# An antibody Fv against a DUF6514 family protein

A tyrosine on a target helix lay at the heart of this site, where it met both chains of the starting antibody Fv. Strands and an arginine-bearing loop made up much of the remaining surface. The target was a DUF6514 family protein from Fournierella sp., or possibly one domain of it.

Target sequence: MTAAVNEAPKAKHTFQYLPLAQVTRARGSKKFYPTYGLQVIADGFELFRLNDVTMDMVMMVRMANMCNEGNLEPCHLYEVIDNFFGGE

Starting Fv: VH: QVQLVQSGAEVKKPGSSVKVSCKASGYTFTNNYIHWVRQAPGQGLEWMGWINLNDGNTQYNEKFKGRVTITADKSTSTAYMELSSLRSEDTAVYYCAREFNGLRYWGQGTTVTVSS VL: DIQMTQSPSSLSASVGDRVTITCKASQNIGFDLAWYQQKPGKAPKSLISSGALLQSGVPSRFSGSGSGTDFTLTISSLQPEDFATYFCQQNLDDPFTFGQGTKVEIK

Co-folded model of the target and the binder:
Amino acid sequence: MTAAVNEAPKAKHTFQYLPLAQVTRARGSKKFYPTYGLQVIADGFELFRLNDVTMDMVMMVRMANMCNEGNLEPCHLYEVIDNFFGGE
Amino acid sequence: QVQLVQSGAEVKKPGSSVKVSCKASGYTFTNNYIHWVRQAPGQGLEWMGWINLNDGNTQYNEKFKGRVTITADKSTSTAYMELSSLRSEDTAVYYCAREFNGLRYWGQGTTVTVSS
Amino acid sequence: DIQMTQSPSSLSASVGDRVTITCKASQNIGFDLAWYQQKPGKAPKSLISSGALLQSGVPSRFSGSGSGTDFTLTISSLQPEDFATYFCQQNLDDPFTFGQGTKVEIK
């Protein structure tokens, strides 16, 4: 049951949600657009990132702040994205 | 909610063409890629191509080049996939899917049966 | 083209079992991998994107891990509704290729 090489507690993870300012290009286009993605970090390590979520910087920052304030578990991230950008 | 609704099943003869529609609704991203994926009976998923509904650009799987044409009608947010010179091995369910970091939203599928 | 190889092609398991499915890319794809679940007669359903991000409504018994070339989908305690075929797909570059699928069957 335990392979305790160290006293690794069952700690609550700290998640960070960082807006990523990006310059992206639609496939096959010559034009670049500013977009905002989201980097997701657990305990200082990058778990994953989402690219090209929105062009709306204000909404992206607001959403990221809400995720950070609530220490959102990443399994709920798409629910939050849908609420902010999904057409409610 | 993002939703994709496809046209109904089709039965076609070899050598003919089929055109399947996919109407997209809901949230629009900076780029709005609709992909086409098919699945022959008992087989896996096969990527056919995509169209960006925002600018009309396309990309096709080389396996299908010359036979597949993907188009769009921006006014109705509808993508179309046309497959020509049909053969019996083109019998499959054809899906459209909208990209958001992967193929997050899928249509219900359109069965195309090619038989003499 | 980037080739995606799944293992195993099929497996039989009992309710409650831990199931692991692997997906290997022929070149580095970073985090650009998705997992889909498909039941007979139904469209594929997105389970995981970006290697590890669960889609809305996907139970926490599903998890994804990996980056680069080697990726894993794990079902920690298989439930009756999990008997399905699972596909991986790379989302890095055209053509956006799928793995061949893994059929999970009741034992």

All structures were modelled, and every effect on binding was predicted from those models rather than measured. Residues are numbered sequentially along each chain, not by an antibody scheme. Each candidate was compared with the template, the best design up to that point.

## The arginine loop and the central surface

Heavy-chain Tyr33Arg with light-chain Gln55His came out behind the starting template in the prediction. The heavy-chain tyrosine had lain against target Arg27 and hydrogen-bonded to its backbone, while the glutamine had touched target Tyr78. The candidate could not be placed reliably, so its contacts were unknown. Repulsion between the arginines was plausible, but neither mutation was tested alone.

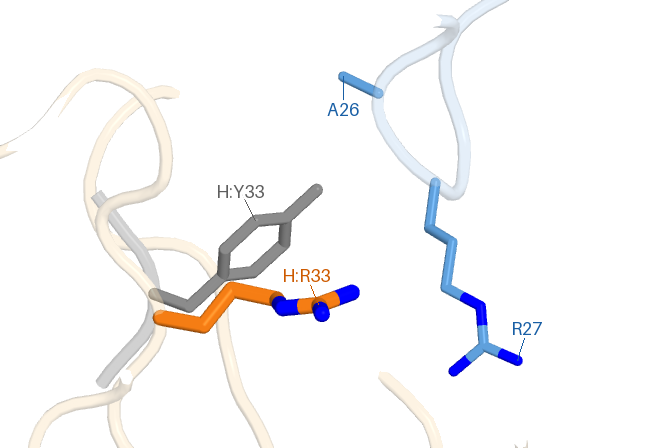
Heavy-chain Tyr33Arg beside target Ala26 and Arg27, with the old side chain gray, the new one orange and target residues blue. Dashes in these pictures mark polar contacts in a single prediction; the discussion ignores those that don't recur across predictions.

Heavy-chain Trp50Glu with Asn101Ser was expected to be a weaker binder. The tryptophan had covered target Arg27, and the asparagine, in CDR-H3, had touched target Leu50 and hydrogen-bonded to the backbone of Asn51. Again the modelled arrangement was uncertain. Glutamate might seem a natural partner for arginine, but heavy-chain Glu99 already supplied that salt bridge, and both mutations removed side-chain surface.

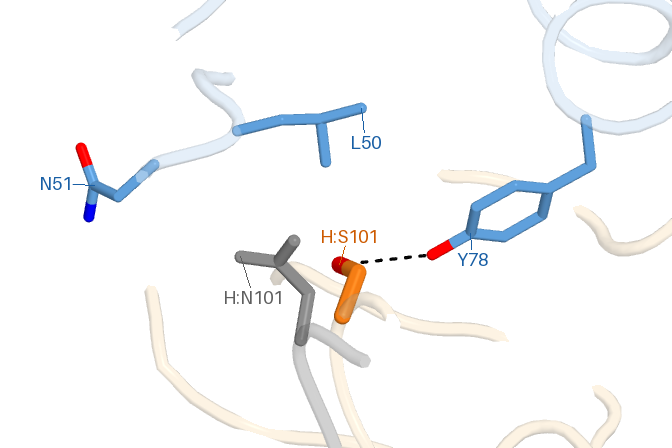
Heavy-chain Asn101Ser near target Leu50, Asn51 and Tyr78.

Light-chain Leu53Val, in CDR-L2, scored about level with the template. Leucine had spanned a hydrophobic patch formed by target Phe48, Leu50, Leu77 and Tyr78. The shorter valine reached only Phe48 and Tyr78, and light-chain Ser50 lost touch with Phe48. The contacts did not explain why this cost so little, and leucine stayed.

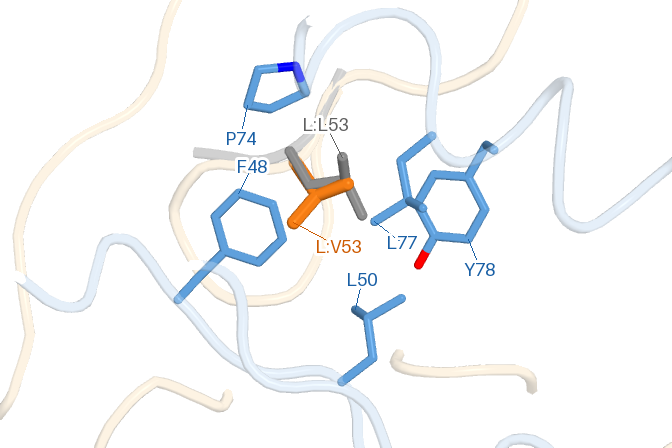
Light-chain Leu53Val among target Phe48, Leu50, Pro74, Leu77 and Tyr78.

## CDR-H1 and the surface around target Asp52

Heavy-chain Tyr27Asn with Thr30Asn was expected to be a much stronger binder and became the template. In place of tyrosine, Asn27 kept the contact with target Gly86 and added a hydrogen bond to its backbone. Asn30 preserved threonine's hydrogen bond to target Asp52 and its contact with Met55, while gaining a hydrogen bond to target Thr35 and packing against target Tyr33 and Asp52. Amides both donate and accept hydrogen bonds, which probably suited these polar surroundings, though the credit belonged to the pair.

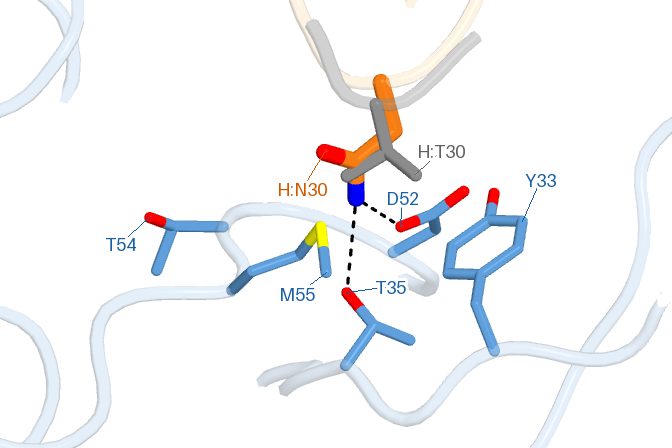
Heavy-chain Thr30Asn with target Tyr33, Thr35, Asp52, Thr54 and Met55.

## The hydrophobic patch and target Tyr78

Heavy-chain Asn101Thr with light-chain Ser49Leu scored below the new template. Threonine touched target Leu50 as asparagine had. At the light-chain framework position, leucine gave up serine's hydrogen bond to target Tyr78 and found no lasting contact, although light-chain Ser56 now met target Glu79. The lost bond was a likely, but not isolated, cause.

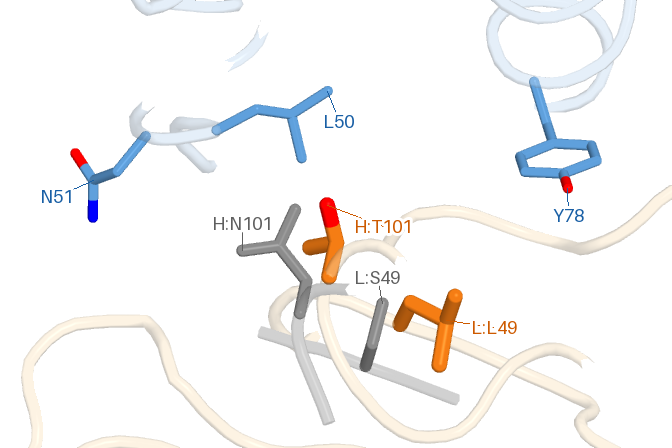
Heavy-chain Asn101Thr and light-chain Ser49Leu near target Leu50, Asn51 and Tyr78.

Light-chain Leu53Ile came out behind in the prediction. Of the hydrophobic patch, isoleucine retained only target Phe48. New contacts from heavy-chain Phe29 to target Ile81 and from Tyr105 to target Asp82 evidently did not compensate. Since valine, also branched near the backbone, had been tolerated, losing target Tyr78 may have mattered more than branching itself.

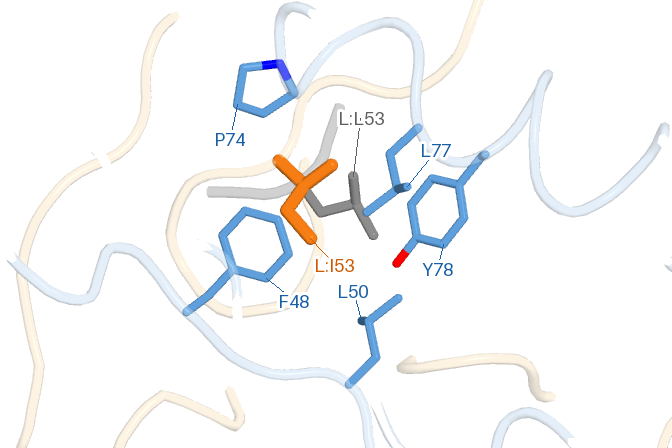
Light-chain Leu53Ile with target Phe48, Leu50, Pro74, Leu77 and Tyr78.

Light-chain Leu53Met was expected to be a weaker binder as well. Methionine reached the same target residues as leucine, Tyr78 included, so contacts did not account for the result. Its greater flexibility may have carried a cost.

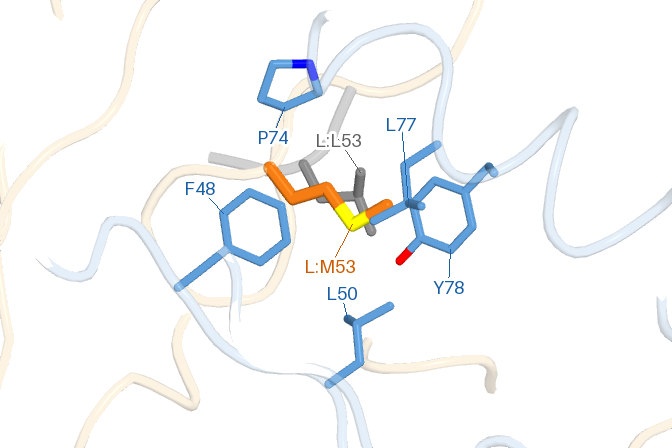
Light-chain Leu53Met against target Phe48, Leu50, Pro74, Leu77 and Tyr78.

## The target strands

Heavy-chain Asn30Thr with Asn101His scored far below the template. The restored threonine still bonded to target Asp52 and picked up Thr54, but lost target Thr35 and Tyr33. Histidine kept the contact with target Leu50 and bonded to the Asn51 backbone. Despite some gains elsewhere, light-chain Phe31 and Ser50 both let go of target Phe48, and Phe31 also left Glu46. The result fitted a preference for heavy-chain Asn30, though histidine could have been responsible.

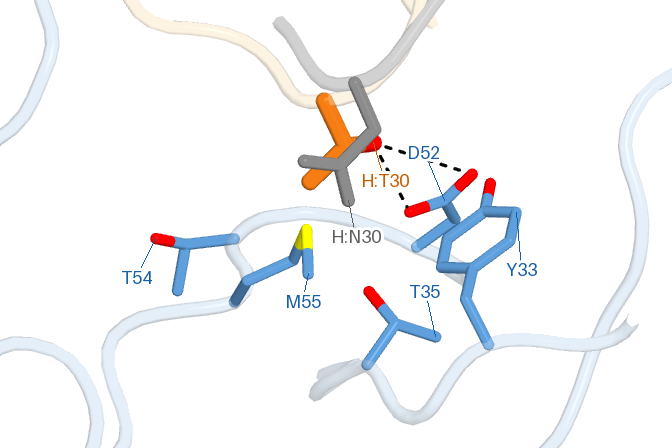
Heavy-chain Asn30Thr beside target Tyr33, Thr35, Asp52, Thr54 and Met55.

Light-chain Phe31Asp, in CDR-L1, came out far behind in the prediction. The ring had rested across target strand residues Glu46, Leu47 and Phe48, whereas aspartate held no stable contact. The Fv shifted, and light-chain Leu53 lost target Leu50 and Leu77. Removing a broad nonpolar face and placing negative charge near target Glu46 probably both hurt.

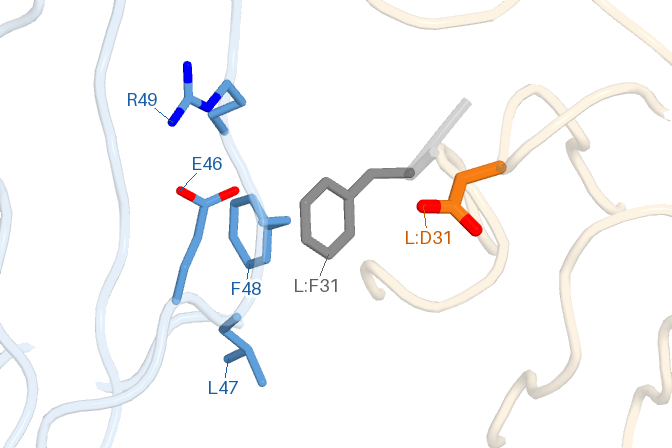
Light-chain Phe31Asp next to target Glu46, Leu47, Phe48 and Arg49.

## The helix edge and the arginine loop

Light-chain Ser56Ile scored above the template and was carried forward. Serine, in CDR-L2, had only grazed target Tyr78, Glu79 and Asp82, while isoleucine settled against Tyr78 and Glu79. Target Ile81 also exchanged heavy-chain Phe100 for Phe29 as a partner. The larger aliphatic group probably covered helix surface that serine had left exposed.

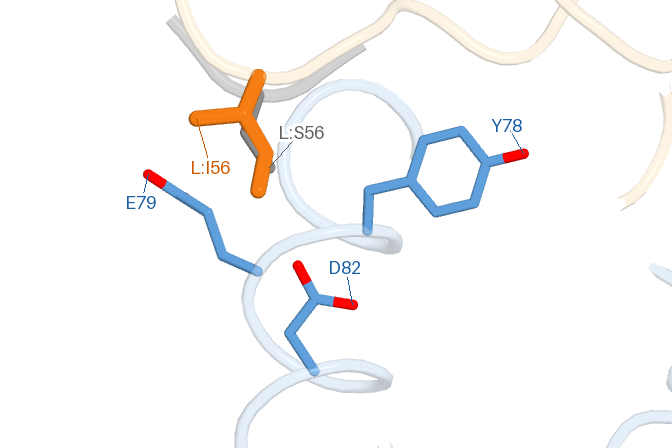
Light-chain Ser56Ile by target Tyr78, Glu79 and Asp82.

Heavy-chain Trp50Leu, in CDR-H2, was expected to be a stronger binder and joined the template. Leucine lay against target Arg27 as tryptophan had. Heavy-chain Gln59 now also reached Arg27, Asn57 met target Gly28 and Asn30 met target Thr54, although the light chain lost contacts with target Leu47 and Cys75. A smaller side chain may have let the loop approach more closely while, unlike the earlier glutamate, keeping a nonpolar surface against it.

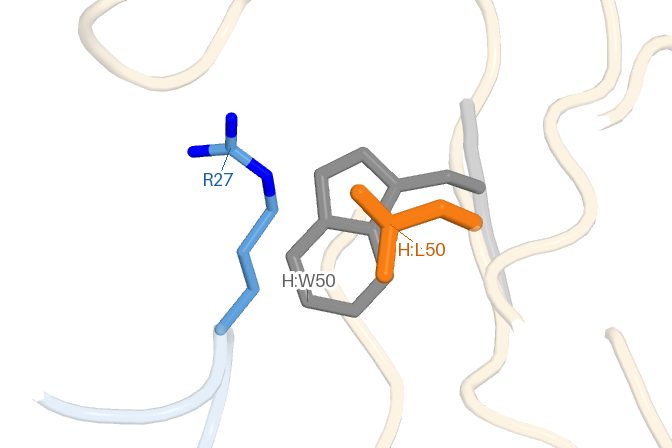
Heavy-chain Trp50Leu alongside target Arg27.

Heavy-chain Asn57Met came out roughly even in the prediction and was not kept. Asparagine had rested on target Gly28, while methionine only brushed Arg27, Gly28 and Ser29. The backbone hydrogen bond from heavy-chain Phe100 to target Tyr78 also disappeared. This edge position seemed to offer little for a longer hydrophobic side chain to grip.

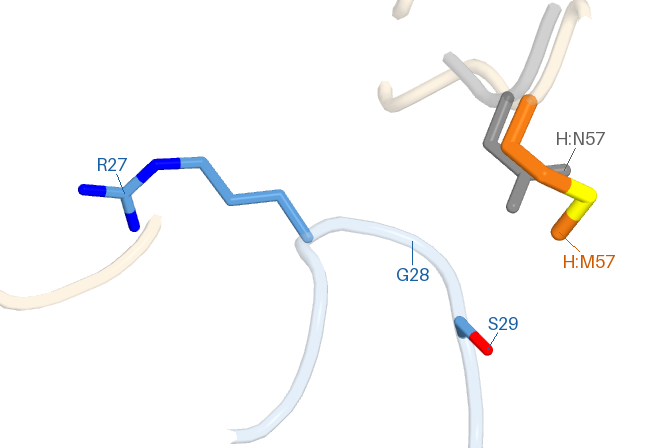
Heavy-chain Asn57Met near target Arg27, Gly28 and Ser29.

## CDR-H3 and the light chain at the center

Heavy-chain Phe100Tyr was expected to be a much weaker binder. Phenylalanine had fitted among target Val53, Tyr78 and Ile81, with its backbone bonded to Tyr78. Tyrosine kept only the packing against Tyr78. Hydrogen bonds from heavy-chain Asn101 and light-chain Asp32 to target Asn51 were lost too, suggesting that the added hydroxyl did not fit this nonpolar pocket and disturbed its neighbors.

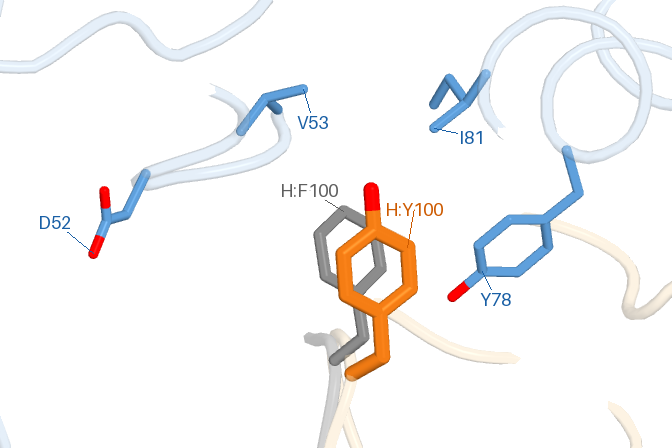
Heavy-chain Phe100Tyr among target Asp52, Val53, Tyr78 and Ile81.

Light-chain Ser49Glu scored far below the template. Like serine, glutamate touched and hydrogen-bonded to target Tyr78, so its own contacts did not explain the drop. Heavy-chain Arg104 gained a bond to Tyr78, but Phe100 lost its backbone bond there and its contact with target Val53. Crowding or a partly buried charge were possible causes.

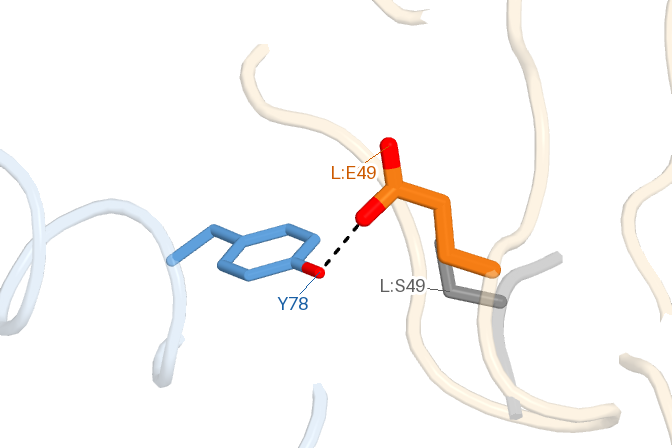
Light-chain Ser49Glu beside target Tyr78.

Heavy-chain Asn101Lys came out far behind in the prediction. Lysine kept the bond to the target Asn51 backbone and added one to Asp52, but left Leu50 for Val53 and Tyr78. In CDR-H1, Asn30 lost its bond to target Thr35 and Phe29 lost target Phe85. The long, charged side chain may have won its new contacts at the expense of the surrounding fit.

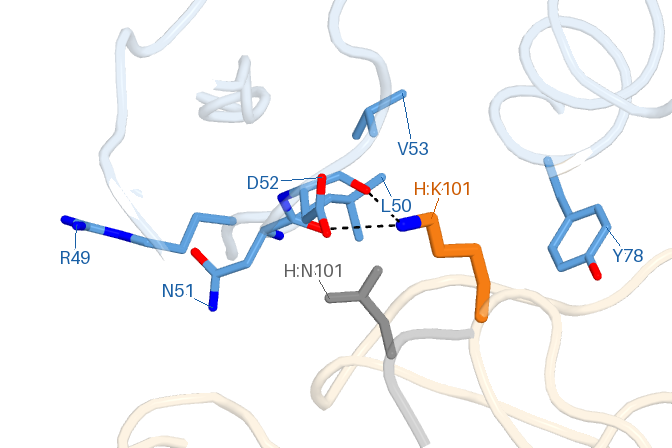
Heavy-chain Asn101Lys with target Arg49, Leu50, Asn51, Asp52, Val53 and Tyr78.

Light-chain Ser50Arg with Leu92Phe was expected to be a much weaker binder. Arginine retained serine's contact with target Phe48 and its bond to the Arg49 backbone, and also reached target Leu50. In CDR-L3, leucine had skimmed target Arg27, and phenylalanine made no persistent contact. Light-chain Asp32 lost its bond to target Asn51, and Ser49 its packing against target Tyr78. Arginine's bulk and charge were suspects, but the mutations could not be separated.

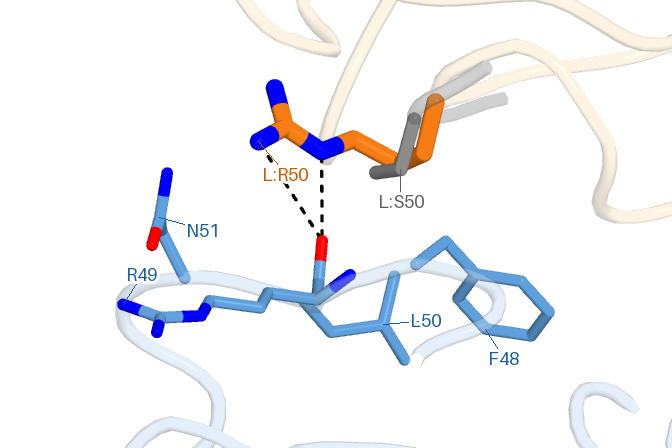
Light-chain Ser50Arg near target Phe48, Arg49, Leu50 and Asn51.

Light-chain Ser50Asn scored on a par with the template, so serine stayed. Asparagine kept the backbone bond and the Phe48 contact, and added packing against target Arg49 and Leu50. Gains at target Gly28 and Leu47 were apparently offset when heavy-chain Phe100 and light-chain Ser49 loosened their hold on target Tyr78.

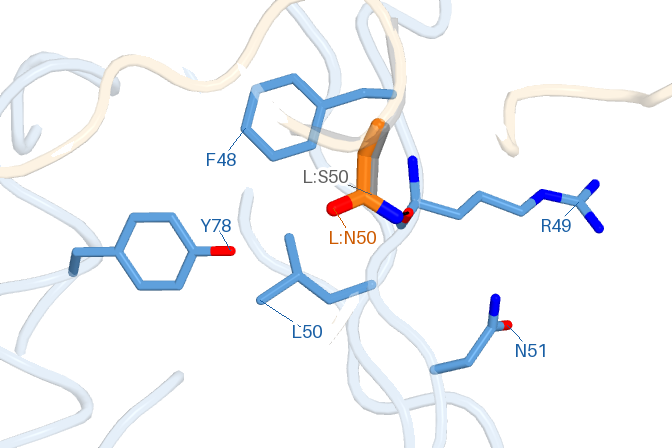
Light-chain Ser50Asn with target Phe48, Arg49, Leu50, Asn51 and Tyr78.

## The complete interface

The best design carried heavy-chain Tyr27Asn, Thr30Asn and Trp50Leu with light-chain Ser56Ile. It was expected to be a much stronger binder than the starting Fv, and its interface was modelled with confidence.

Final Fv: VH: QVQLVQSGAEVKKPGSSVKVSCKASGNTFNNNYIHWVRQAPGQGLEWMGLINLNDGNTQYNEKFKGRVTITADKSTSTAYMELSSLRSEDTAVYYCAREFNGLRYWGQGTTVTVSS VL: DIQMTQSPSSLSASVGDRVTITCKASQNIGFDLAWYQQKPGKAPKSLISSGALLQIGVPSRFSGSGSGTDFTLTISSLQPEDFATYFCQQNLDDPFTFGQGTKVEIK

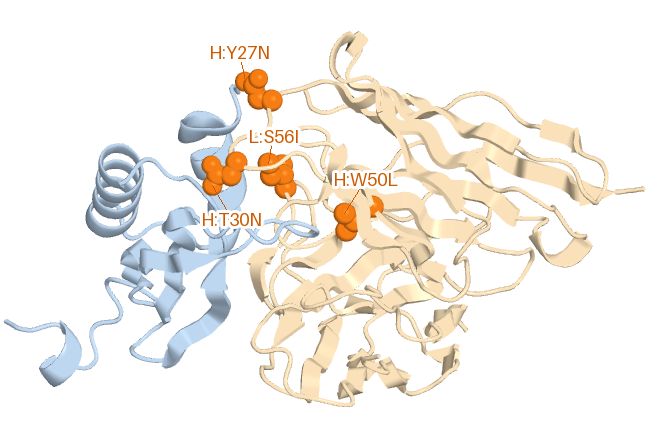
The final complex, with the target pale blue, the binder pale orange and side chains that differ from the start as orange spheres.

At the center, the predictions favored nonpolar cover around target Tyr78: phenylalanine at heavy-chain 100, leucine or valine at light-chain 53 and isoleucine at light-chain 56. On the neighboring strand they favored the aromatic light-chain Phe31. Between these, small neutral polar residues fared best, namely serine at light-chain 49, serine or asparagine at light-chain 50 and asparagine at heavy-chain 101.

Toward the edges, they favored paired asparagines at heavy-chain 27 and 30, facing target Gly86, Thr35 and Asp52, and leucine over tryptophan at heavy-chain 50, against target Arg27. Heavy-chain Tyr33 and Glu99 also held that arginine, and Arg104 paired with target Asp82, though none of these was varied alone.

The predictions argued against a hydroxyl on heavy-chain Phe100, isoleucine or methionine at light-chain 53, and new charges at light-chain 31 and 49 or heavy-chain 101. Every candidate that introduced a charged side chain scored below its template, even when that side chain kept or added hydrogen bonds.